How does an antibody grip a surface that mixes charged and greasy side chains? This site on a DUF433 domain-containing protein from a Poribacteria bacterium has helices studded with acidic and hydrophobic residues, beside loops carrying positive charges. Covering a charge costs it some of its surrounding water, a loss the binder has to repay.

The target sequence: MKKSMNKVNKMPKRTYKRVNLGKYIVADPYICHGKPTFKGTRKMVHCLIEAFESGFSIDELVDEAELPRAAIVEAIELAAKAVKKYYSVPYPKPKPIEEVIKEEAASSGGVTAGDKG

The starting antibody Fv: VH: DVQLQESGPSLVKPSQTLSLTCSVTGDLDEDDQFSWIRKFPGNRLEYMGYVSYSEGRGYNPSLKSRISITRDTSKNQYYLDLNSVTTEDTATYYCANLFEFYWGQGTLVTVSA VL: DIVLTQSPATLSVTPGNSVSLSCRASQSVDTQLHWYQQKSHESPRLLIKYTLVKDSGIPSRFRGRGRGTRFRLSINSVETEDFGMYFCQQNMGKPPTFGGGTKLEIK

Predicted complex (target, then binder):
């Protein structure tokens, strides 16, 4: 028993932590393989989101899944944040306002306005 | 995605051991459990048992004395051995992951003298 | 073992009519109840997972309901391709178990 425990305990291992994702939602490594669930249940958040695709309304899900409306709203908010964070792509940053102002001043205030430019 | 394929003999004689292989292709999760299920003539489904990647095993109590489910992770293969078969073991045998809902096509095994 | 009892054993229906299939568990399975369709010589086809959620590609006429020990699968306006066997299956208790099935057949 302890021989195997000693070997396992000496190796660096990832610590499995429960993560609170909101008032109603948790990701617990020992529940549903760490997929986000509603606290105190095995109801997975992504299954609730898929239930909307299956034609359920919020009112129907409050009743059928026995969840507070606020929990369902929290799940939607979490999904929206994930979409933004996961699927955003790099974008060119806007110029600093000071550079925009300098470029406009140089363009309109040129002493050699008859020049080609 | 994940695909499951059963293979093995289609005919086995009474008192012999039925041995089947489930070959798995695609991206596997280390948490996956692979089960064997059989369908009898008359359409009854029976859960036979499972093996997990971490070598956990569980068997249907009605089969516990005759069944062994094992794995070879280097080949992505899962095995069913059912000892001392009778004609009542004639069935279509499926491998499946009942948590991710993957099923093989099934293989009919007839036990006949 | 958690016993799943499906009723009726056989359900005869004229295409276009609606039906409801029942699955009763001997103890609570929470929402860990799934529905499969199986036609002759085919693998079970997942219809509804976790009581409510249609699998990808499943027509809108299929709907799951229930909680705890009582579950139903509804098929609105049955089509000819819907005839076959229907099974419920639970993953709450160990081992997983299947219901005895309901045969949906043409009237």
């Amino acid at each position: 028993m302890k021989k195997s425990m000693n070997k396992v305990n000496k190796m660096p291992k990832r610590t499995y932590k429960r993560v609170n994702l909101g008032k109603y939602i948790v990701a617990d490594p020992y529940i549903c393989h760490g997929k986000p669930t509603f606290k105190g249940t095995r109801k997975m958040v992504h299954c609730l989101i898929e239930a909307f695709e299956s034609g359920f309304s919020i009112d129907e899900l409050v009743d059928e899944a026995e969840l507070p409306r606020a929990a369902i709203v929290e799940a939607i908010e979490l999904a929206a944040k994930a979409v933004k964070k996961y699927y955003s792509v790099p974008y060119p940053k806007p110029k600093p306002i000071e550079e925009v102002i300098k470029e406009e001043a140089a363009s309109s205030g040129g002493v050699t306005a008859g020049d080609k430019g | 995605d994940v695909q499951l394929q059963e293979s093995g003999p289609s005919l086995v004689k009474p008192s012999q051991t039925l041995s089947l292989t489930c070959s798995v292709t695609g991206d596997l999760d280390e948490d996956d459990q692979f089960s064997w299920i059989r369908k009898f003539p008359g359409n009854r489904l029976e859960y036979m048992g499972y093996v997990s990647y971490s070598e956990g095993r569980g068997y249907n109590p009605s089969l516990k004395s005759r069944i062994s489910i094992t794995r070879d992770t280097s080949k992505n293969q899962y095995y069913l051995d059912l000892n001392s078969v009778t004609t009542e073991d004639t069935a279509t045998y499926y491998c499946a992951n009942l948590f991710e809902f993957y099923w093989g096509q099934g293989t009919l095994v007839t036990v006949s003298a | 073992d958690i016993v799943l009892t499906q009723s009726p054993a056989t359900l005869s229906v004229t295409p276009g009519n609606s039906v409801s299939l029942s699955c009763r568990a001997s103890q609570s399975v929470d929402t860990q109840l799934h529905w499969y369709q199986q036609k002759s010589h085919e693998s079970p086809r997942l219809l509804i997972k976790y009581t409510l959620v249609k699998d990808s590609g499943i027509p809108s006429r299929f709907r799951g309901r229930g909680r705890g020990t009582r579950f139903r699968l509804s098929i609105n306006s049955v089509e000819t391709e819907d005839f076959g066997m229907y099974f419920c299956q639970q993953n709450m208790g160990k081992p997983p178990t299947f219901g005895g099935g309901t045969k949906l057949e043409i009237k």

Every structure here, and every gain, loss or tie, is computed rather than measured. HC and LC mark the binder's heavy and light chains, each numbered sequentially; residues without a chain label are the target's. Each trial makes swaps in the reference, the best design so far.

At the start, LC Tyr50, LC Leu52 and LC Val53 lie against a patch that includes Met44, Cys47 and Phe56. LC Arg63, LC Arg65 and LC Arg67 pair with Glu60, Asp63, Glu64 and Glu66.

## Trial 1

Q: Which direction does binding move with HC E100I + LC L52D?

A: Downward, by prediction. HC Glu100 has no lasting contact, while LC Leu52 rests on Phe56 and Glu64. The variant cannot be placed reliably, so its contacts are unknown. An aspartate beside an aromatic ring and another acid is a plausible culprit, though the swaps are not separated.

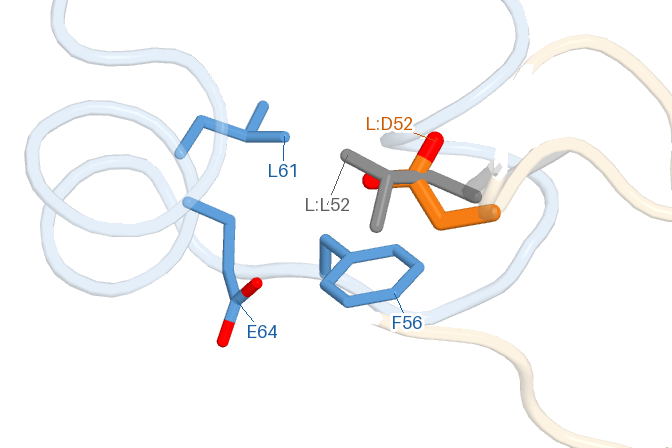
LC L52D near Phe56, Leu61 and Glu64, with the old side chain gray, the new one orange and target residues blue. Only one of the repeated predictions is pictured each time, with dashes for its possible hydrogen bonds; the description keeps to bonds found in a majority of the models.

## Trial 2

Q: What does LC K49R do to affinity for the target?

A: It raises predicted affinity. The framework lysine only grazes Glu50, whereas arginine forms a salt bridge with it, probably helped by its longer reach and broad charged tip. This variant becomes the reference.

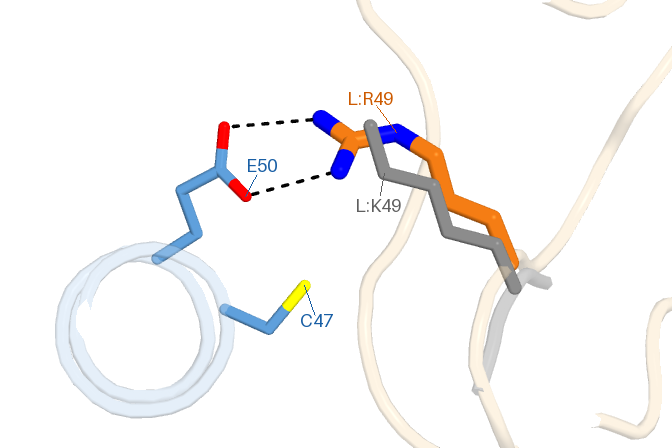
LC K49R beside Cys47 and Glu50.

## Trial 3

Q: Is LC D30S + LC K54R + LC M92W affinity-enhancing, affinity-reducing or neutral?

A: Neutral, as modelled. LC Ser30 gives up the salt bridge to Lys43, LC Arg54 holds Ser54 as lysine does, and LC Trp92 adds a hydrogen bond from its backbone to Arg42. The pose shifts, and LC Val53 meets Ala51. Gains and losses may cancel, or each may be small. The reference stays.

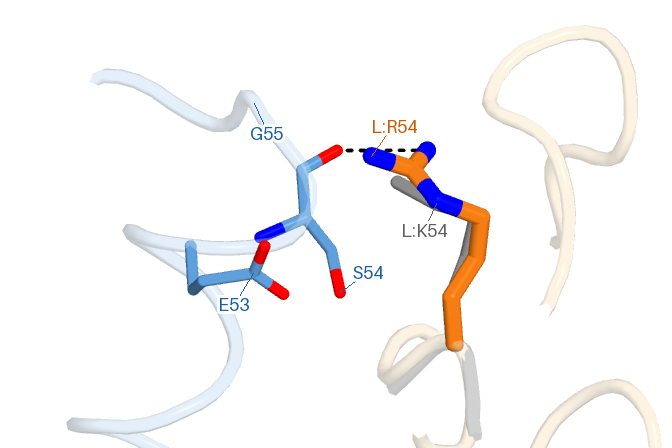
LC K54R with Glu53, Ser54 and Gly55.

## Trial 4

Q: After LC Y50H + LC M92F, how well does this binder bind?

A: Less well than before, the prediction says. Histidine still lies against Met44 and Cys47, and phenylalanine against Arg42, so the contacts do not explain the drop.

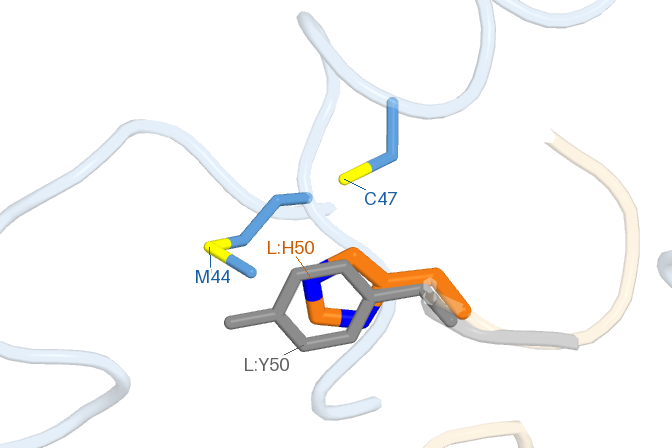
LC Y50H beside Met44 and Cys47.

## Trial 5

Q: Does HC Q33R + LC T31N + LC V53A compromise recognition of the target?

A: Yes, predicted recognition suffers. In the reference, HC Gln33 has no stable partner, LC Thr31 leans on Lys43, and LC Val53 covers Cys47 and Glu50. Alanine might leave a gap against that helix, but without a trustworthy pose no single swap can be blamed.

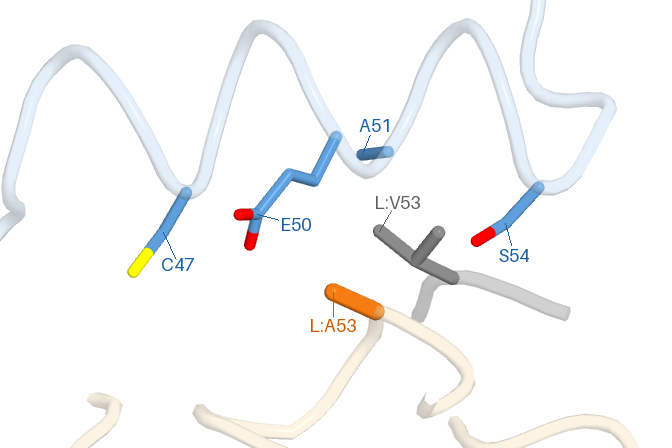
LC V53A with Cys47, Glu50, Ala51 and Ser54.

## Trial 6

Q: Is LC K54R + LC M92W bad news for binding?

A: Neither good nor bad, by prediction. LC Arg54 preserves the hydrogen bonds to Ser54, and LC Trp92 again bonds to Arg42 through its backbone. The reference stands. Trial 3 differs only by LC D30S, which suggests that the Lys43 salt bridge is worth little.

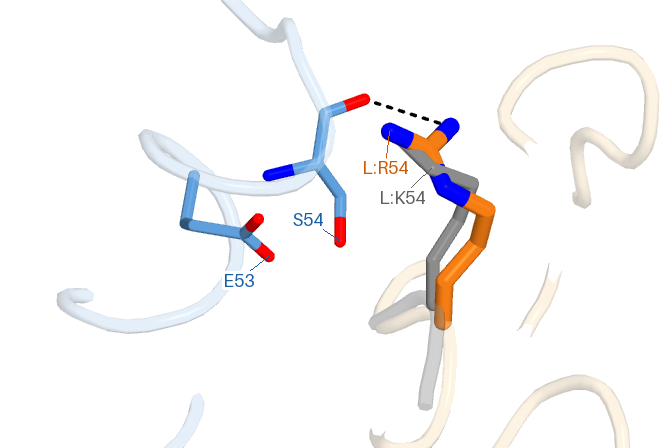
LC K54R beside Glu53 and Ser54.

## Trial 7

Q: Which way does binding move with LC Q32E + LC K54R + LC M92W?

A: Upward, as computed. LC Gln32 merely brushes Arg42, but the similarly sized glutamate forms a salt bridge with it. LC Arg54 now also reaches the backbone of Glu53, while LC Trp92 rests on Arg42. Elsewhere, LC Val53 meets Ala51 and LC Arg65 pairs with Glu60.

Only LC Q32E separates this variant from trial 6, so the added charge appears decisive in this setting. All three swaps enter the reference.

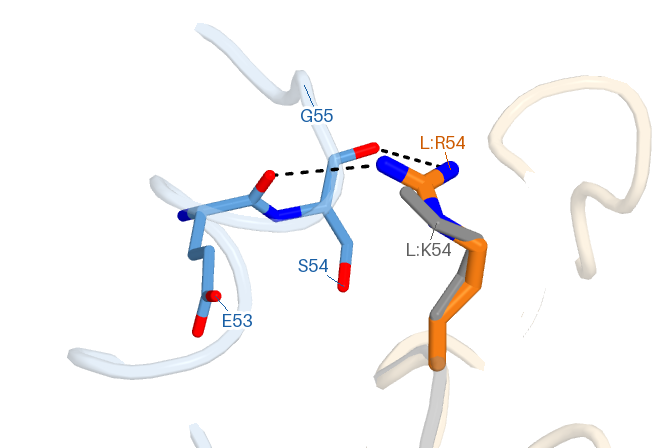
LC K54R near Glu53, Ser54 and Gly55, with the old binder overlaid on the new pose.

## Trial 8

Q: What happens to affinity with LC D30E + LC Y50W?

A: Predicted affinity falls. The longer acid loses the salt bridge to Lys43, while tryptophan keeps tyrosine's contacts with Met44 and Cys47. Since that bridge seems dispensable, the bulkier ring is the likelier cause, though it is not tested alone.

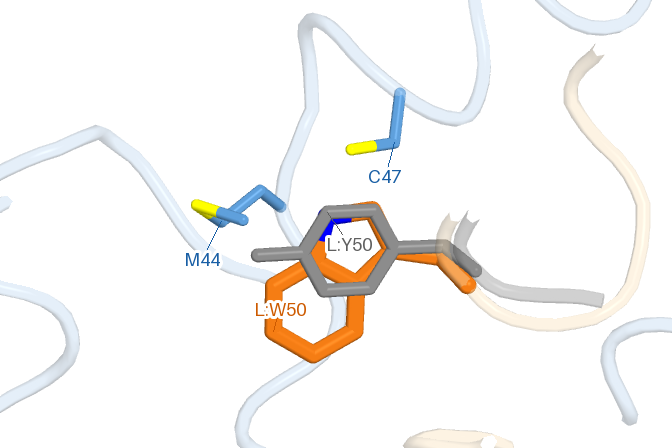
LC Y50W beside Met44 and Cys47.

## Trial 9

Q: How would you classify HC E30T + LC L52F: affinity-enhancing, affinity-reducing or neutral?

A: Affinity-enhancing, in the model. HC position 30 has no lasting contact in either form. LC Phe52 keeps leucine's contacts with Phe56 and Glu64 and extends to Ala65, and LC Arg67 settles against Glu64. The flat ring probably fills this patch more completely. Both swaps are carried forward.

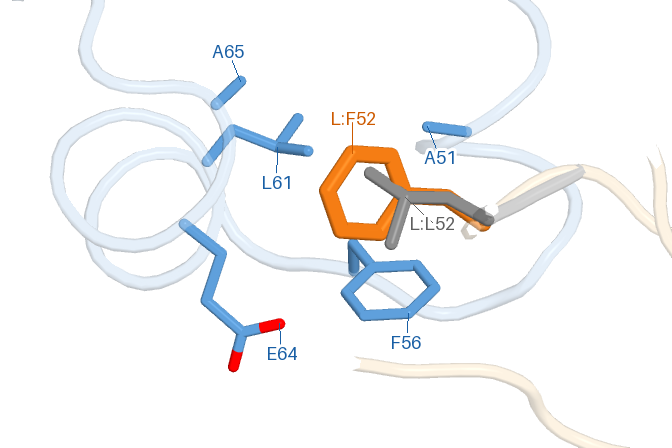
LC L52F among Ala51, Phe56, Leu61, Glu64 and Ala65.

## Trial 10

Q: How well does the antibody bind after HC F99R + LC D30S + LC T31N?

A: About as well as before, by prediction. HC Arg99 touches and hydrogen-bonds to His33, where phenylalanine has no regular partner. LC Ser30 loses the Lys43 bridge but also removes a negative charge close to Glu66, which may offset the loss. LC Asn31, like threonine, only skims Lys43. The reference is unchanged.

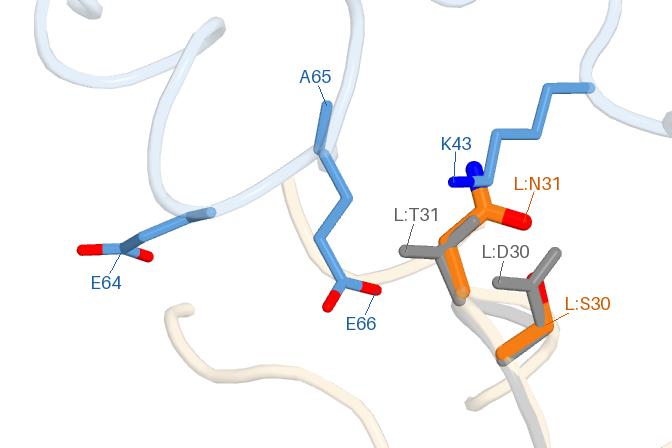
LC D30S + LC T31N with Lys43, Glu64, Ala65 and Glu66.

## Trial 11

Q: Does LC Y50L compromise recognition?

A: Yes, predicted recognition is severely compromised. Tyrosine spans Met44 and Cys47, while leucine retains only Cys47. Aromatic rings sit well against sulfur-containing side chains, and this lone swap suggests that being hydrophobic is not enough here.

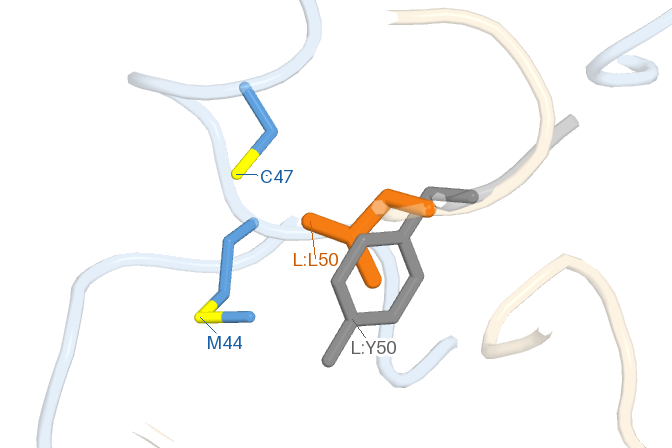
LC Y50L beside Met44 and Cys47.

## Trial 12

Q: May I ask whether HC G56S is bad news for binding?

A: It is predicted to be neither good nor bad. Neither glycine nor serine at this CDR-H2 position keeps in touch with the target, and the swap is not retained.

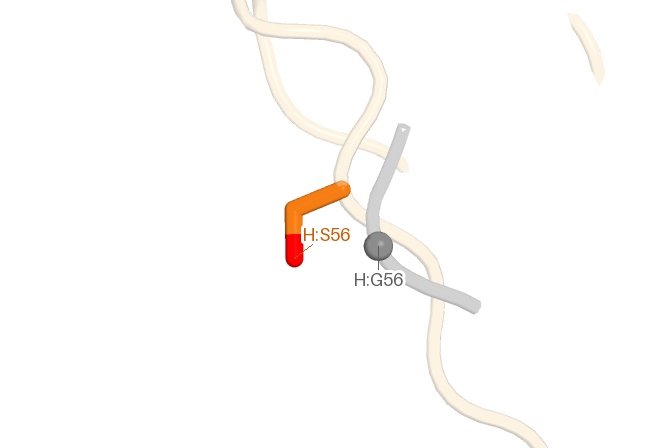
HC G56S, with no target residue near enough to draw.

## Trial 13

Q: In which direction do LC T31H + LC Y50I + LC F52W move binding?

A: Downward, in the model. LC His31 turns glancing contacts into packing on Lys43 and Ala65 and a hydrogen bond to the Glu64 backbone. LC Trp52 adds Leu48, Ala51 and a hydrogen bond to Glu64. LC Ile50, however, loses Met44, as leucine does in trial 11. That loss may outweigh the additions, whose own value remains unknown.

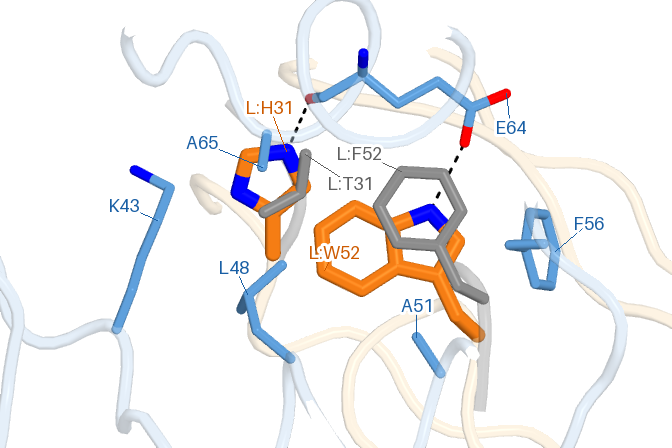
LC F52W + LC T31H with Lys43, Leu48, Ala51, Phe56, Glu64 and Ala65.

## Trial 14

Q: What does LC R54Q do to affinity?

A: It lowers computed affinity. Glutamine still touches Ser54 and bonds to it through its own backbone, but arginine's hydrogen bonds to the backbone of Glu53 and Ser54 disappear. A long, positive side chain probably suits the carbonyls exposed at this helix end.

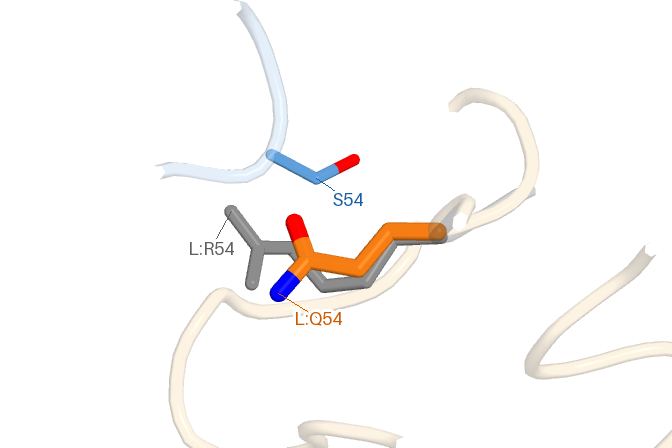
LC R54Q beside Ser54, with the old binder overlaid on the new pose.

## Trial 15

Q: Does HC F99R + LC F52L count as affinity-enhancing, affinity-reducing or neutral?

A: Affinity-reducing, by prediction. HC Arg99 again engages His33, but returning to LC Leu52 gives up Ala65, and LC Arg67 no longer rests on Glu64. This reverses the contact gains of trial 9 and points to the missing ring.

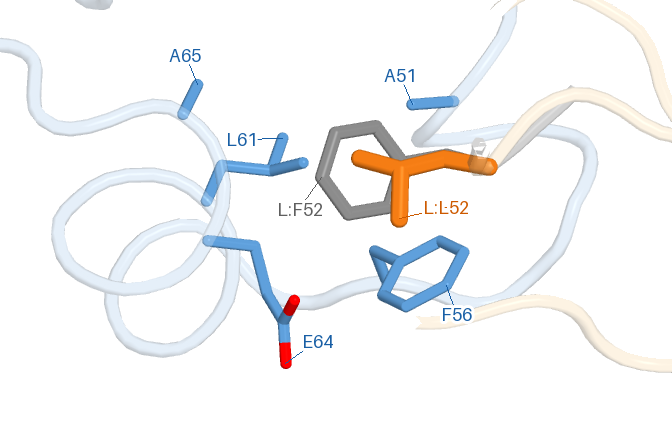
LC F52L among Ala51, Phe56, Leu61, Glu64 and Ala65.

## Trial 16

Q: After LC F52I + LC N91L, how well does the binder hold on?

A: Far less well, as modelled. LC Ile52 keeps Phe56 but loses Glu64 and Ala65. Glu64 also loses its hydrogen bond from the LC Gly66 backbone and its packing with LC Arg67. LC Leu91, like asparagine, hardly reaches Arg42, and a new salt bridge from HC Glu100 to Lys35 does not compensate. Isoleucine's branch near the backbone may fit poorly, although LC N91L could share the blame.

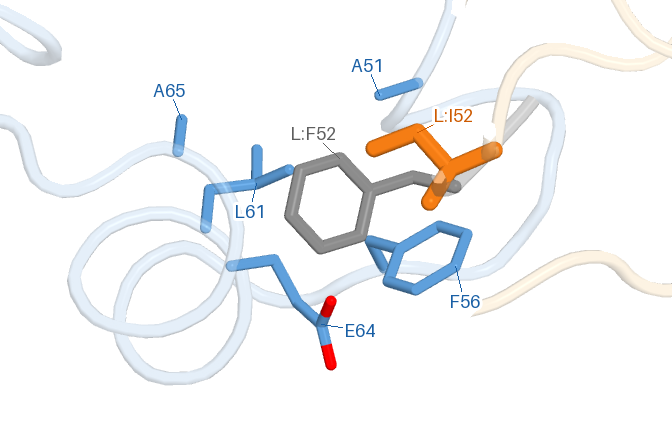
LC F52I among Ala51, Phe56, Leu61, Glu64 and Ala65.

## Trial 17

Q: Does HC F99R alone compromise recognition?

A: No, predicted recognition is essentially unaffected, and the reference stays. Arginine gains packing and a hydrogen bond at His33, and HC Glu100 pairs with Lys35. These polar contacts may only repay the cost of displacing water. The tie also implicates LC F52L in the drop in trial 15.

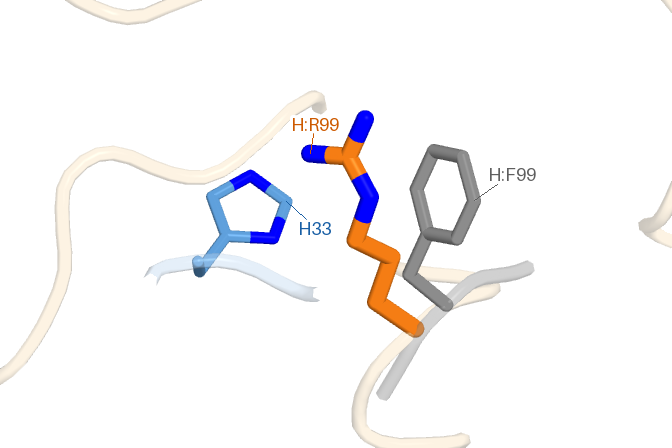
HC F99R beside His33.

## Trial 18

Q: Would LC W92E be bad news for binding?

A: Yes, very bad news, by prediction. Tryptophan lies against Arg42 and bonds to it through the backbone, whereas glutamate scarcely touches it despite the opposite charge. LC Asp30 gains packing on Lys43 and escapes Glu66, without rescuing the design. Since methionine also serves here, a large nonpolar surface seems to matter more than charge.

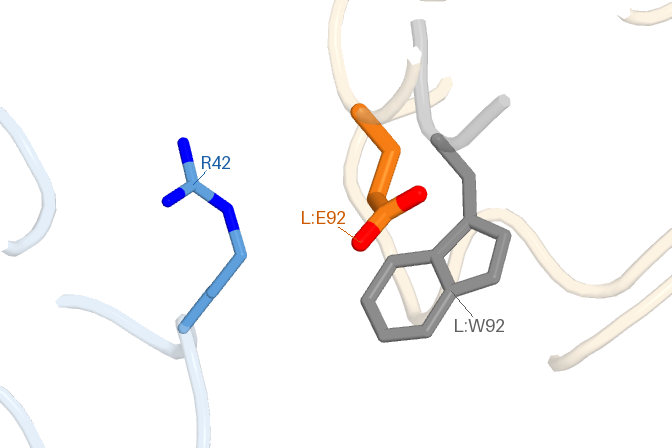
LC W92E beside Arg42.

## The resulting design

The overall best is the trial 9 design, carrying HC E30T + LC Q32E + LC K49R + LC L52F + LC K54R + LC M92W. It is predicted to be far better than the start, with moderate confidence in its modelled interface.

Its sequence: VH: DVQLQESGPSLVKPSQTLSLTCSVTGDLDTDDQFSWIRKFPGNRLEYMGYVSYSEGRGYNPSLKSRISITRDTSKNQYYLDLNSVTTEDTATYYCANLFEFYWGQGTLVTVSA VL: DIVLTQSPATLSVTPGNSVSLSCRASQSVDTELHWYQQKSHESPRLLIRYTFVRDSGIPSRFRGRGRGTRFRLSINSVETEDFGMYFCQQNWGKPPTFGGGTKLEIK

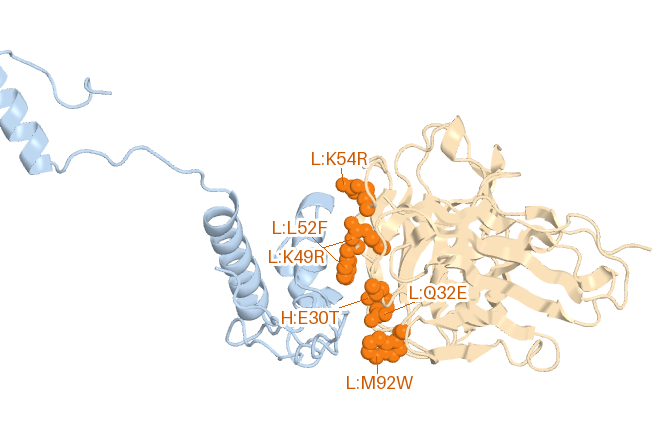
The whole final complex, with the target pale blue, the binder pale orange and side chains that differ from the start as orange spheres.

The predictions favor a light-chain interface with a hydrophobic center: LC Tyr50 across Met44 and Cys47, LC Phe52 against Phe56, Glu64 and Ala65, and LC Val53 on Cys47, Glu50 and Ala51. Around it they favor matched charges, with LC Arg49 facing Glu50 and LC Glu32 facing Arg42. LC position 54 suits a long, basic hydrogen-bond donor, and LC position 92 suits tryptophan or methionine against Arg42. LC Arg63, LC Arg65 and LC Arg67 serve the acidic stretch from Glu60 to Glu66, though no swap tests them.

The predictions argue against replacing LC Tyr50, shrinking LC Phe52, or putting glutamine at LC position 54 or glutamate at LC position 92. They show little reward for reaching His33 with the heavy chain, or for keeping the salt bridge to Lys43.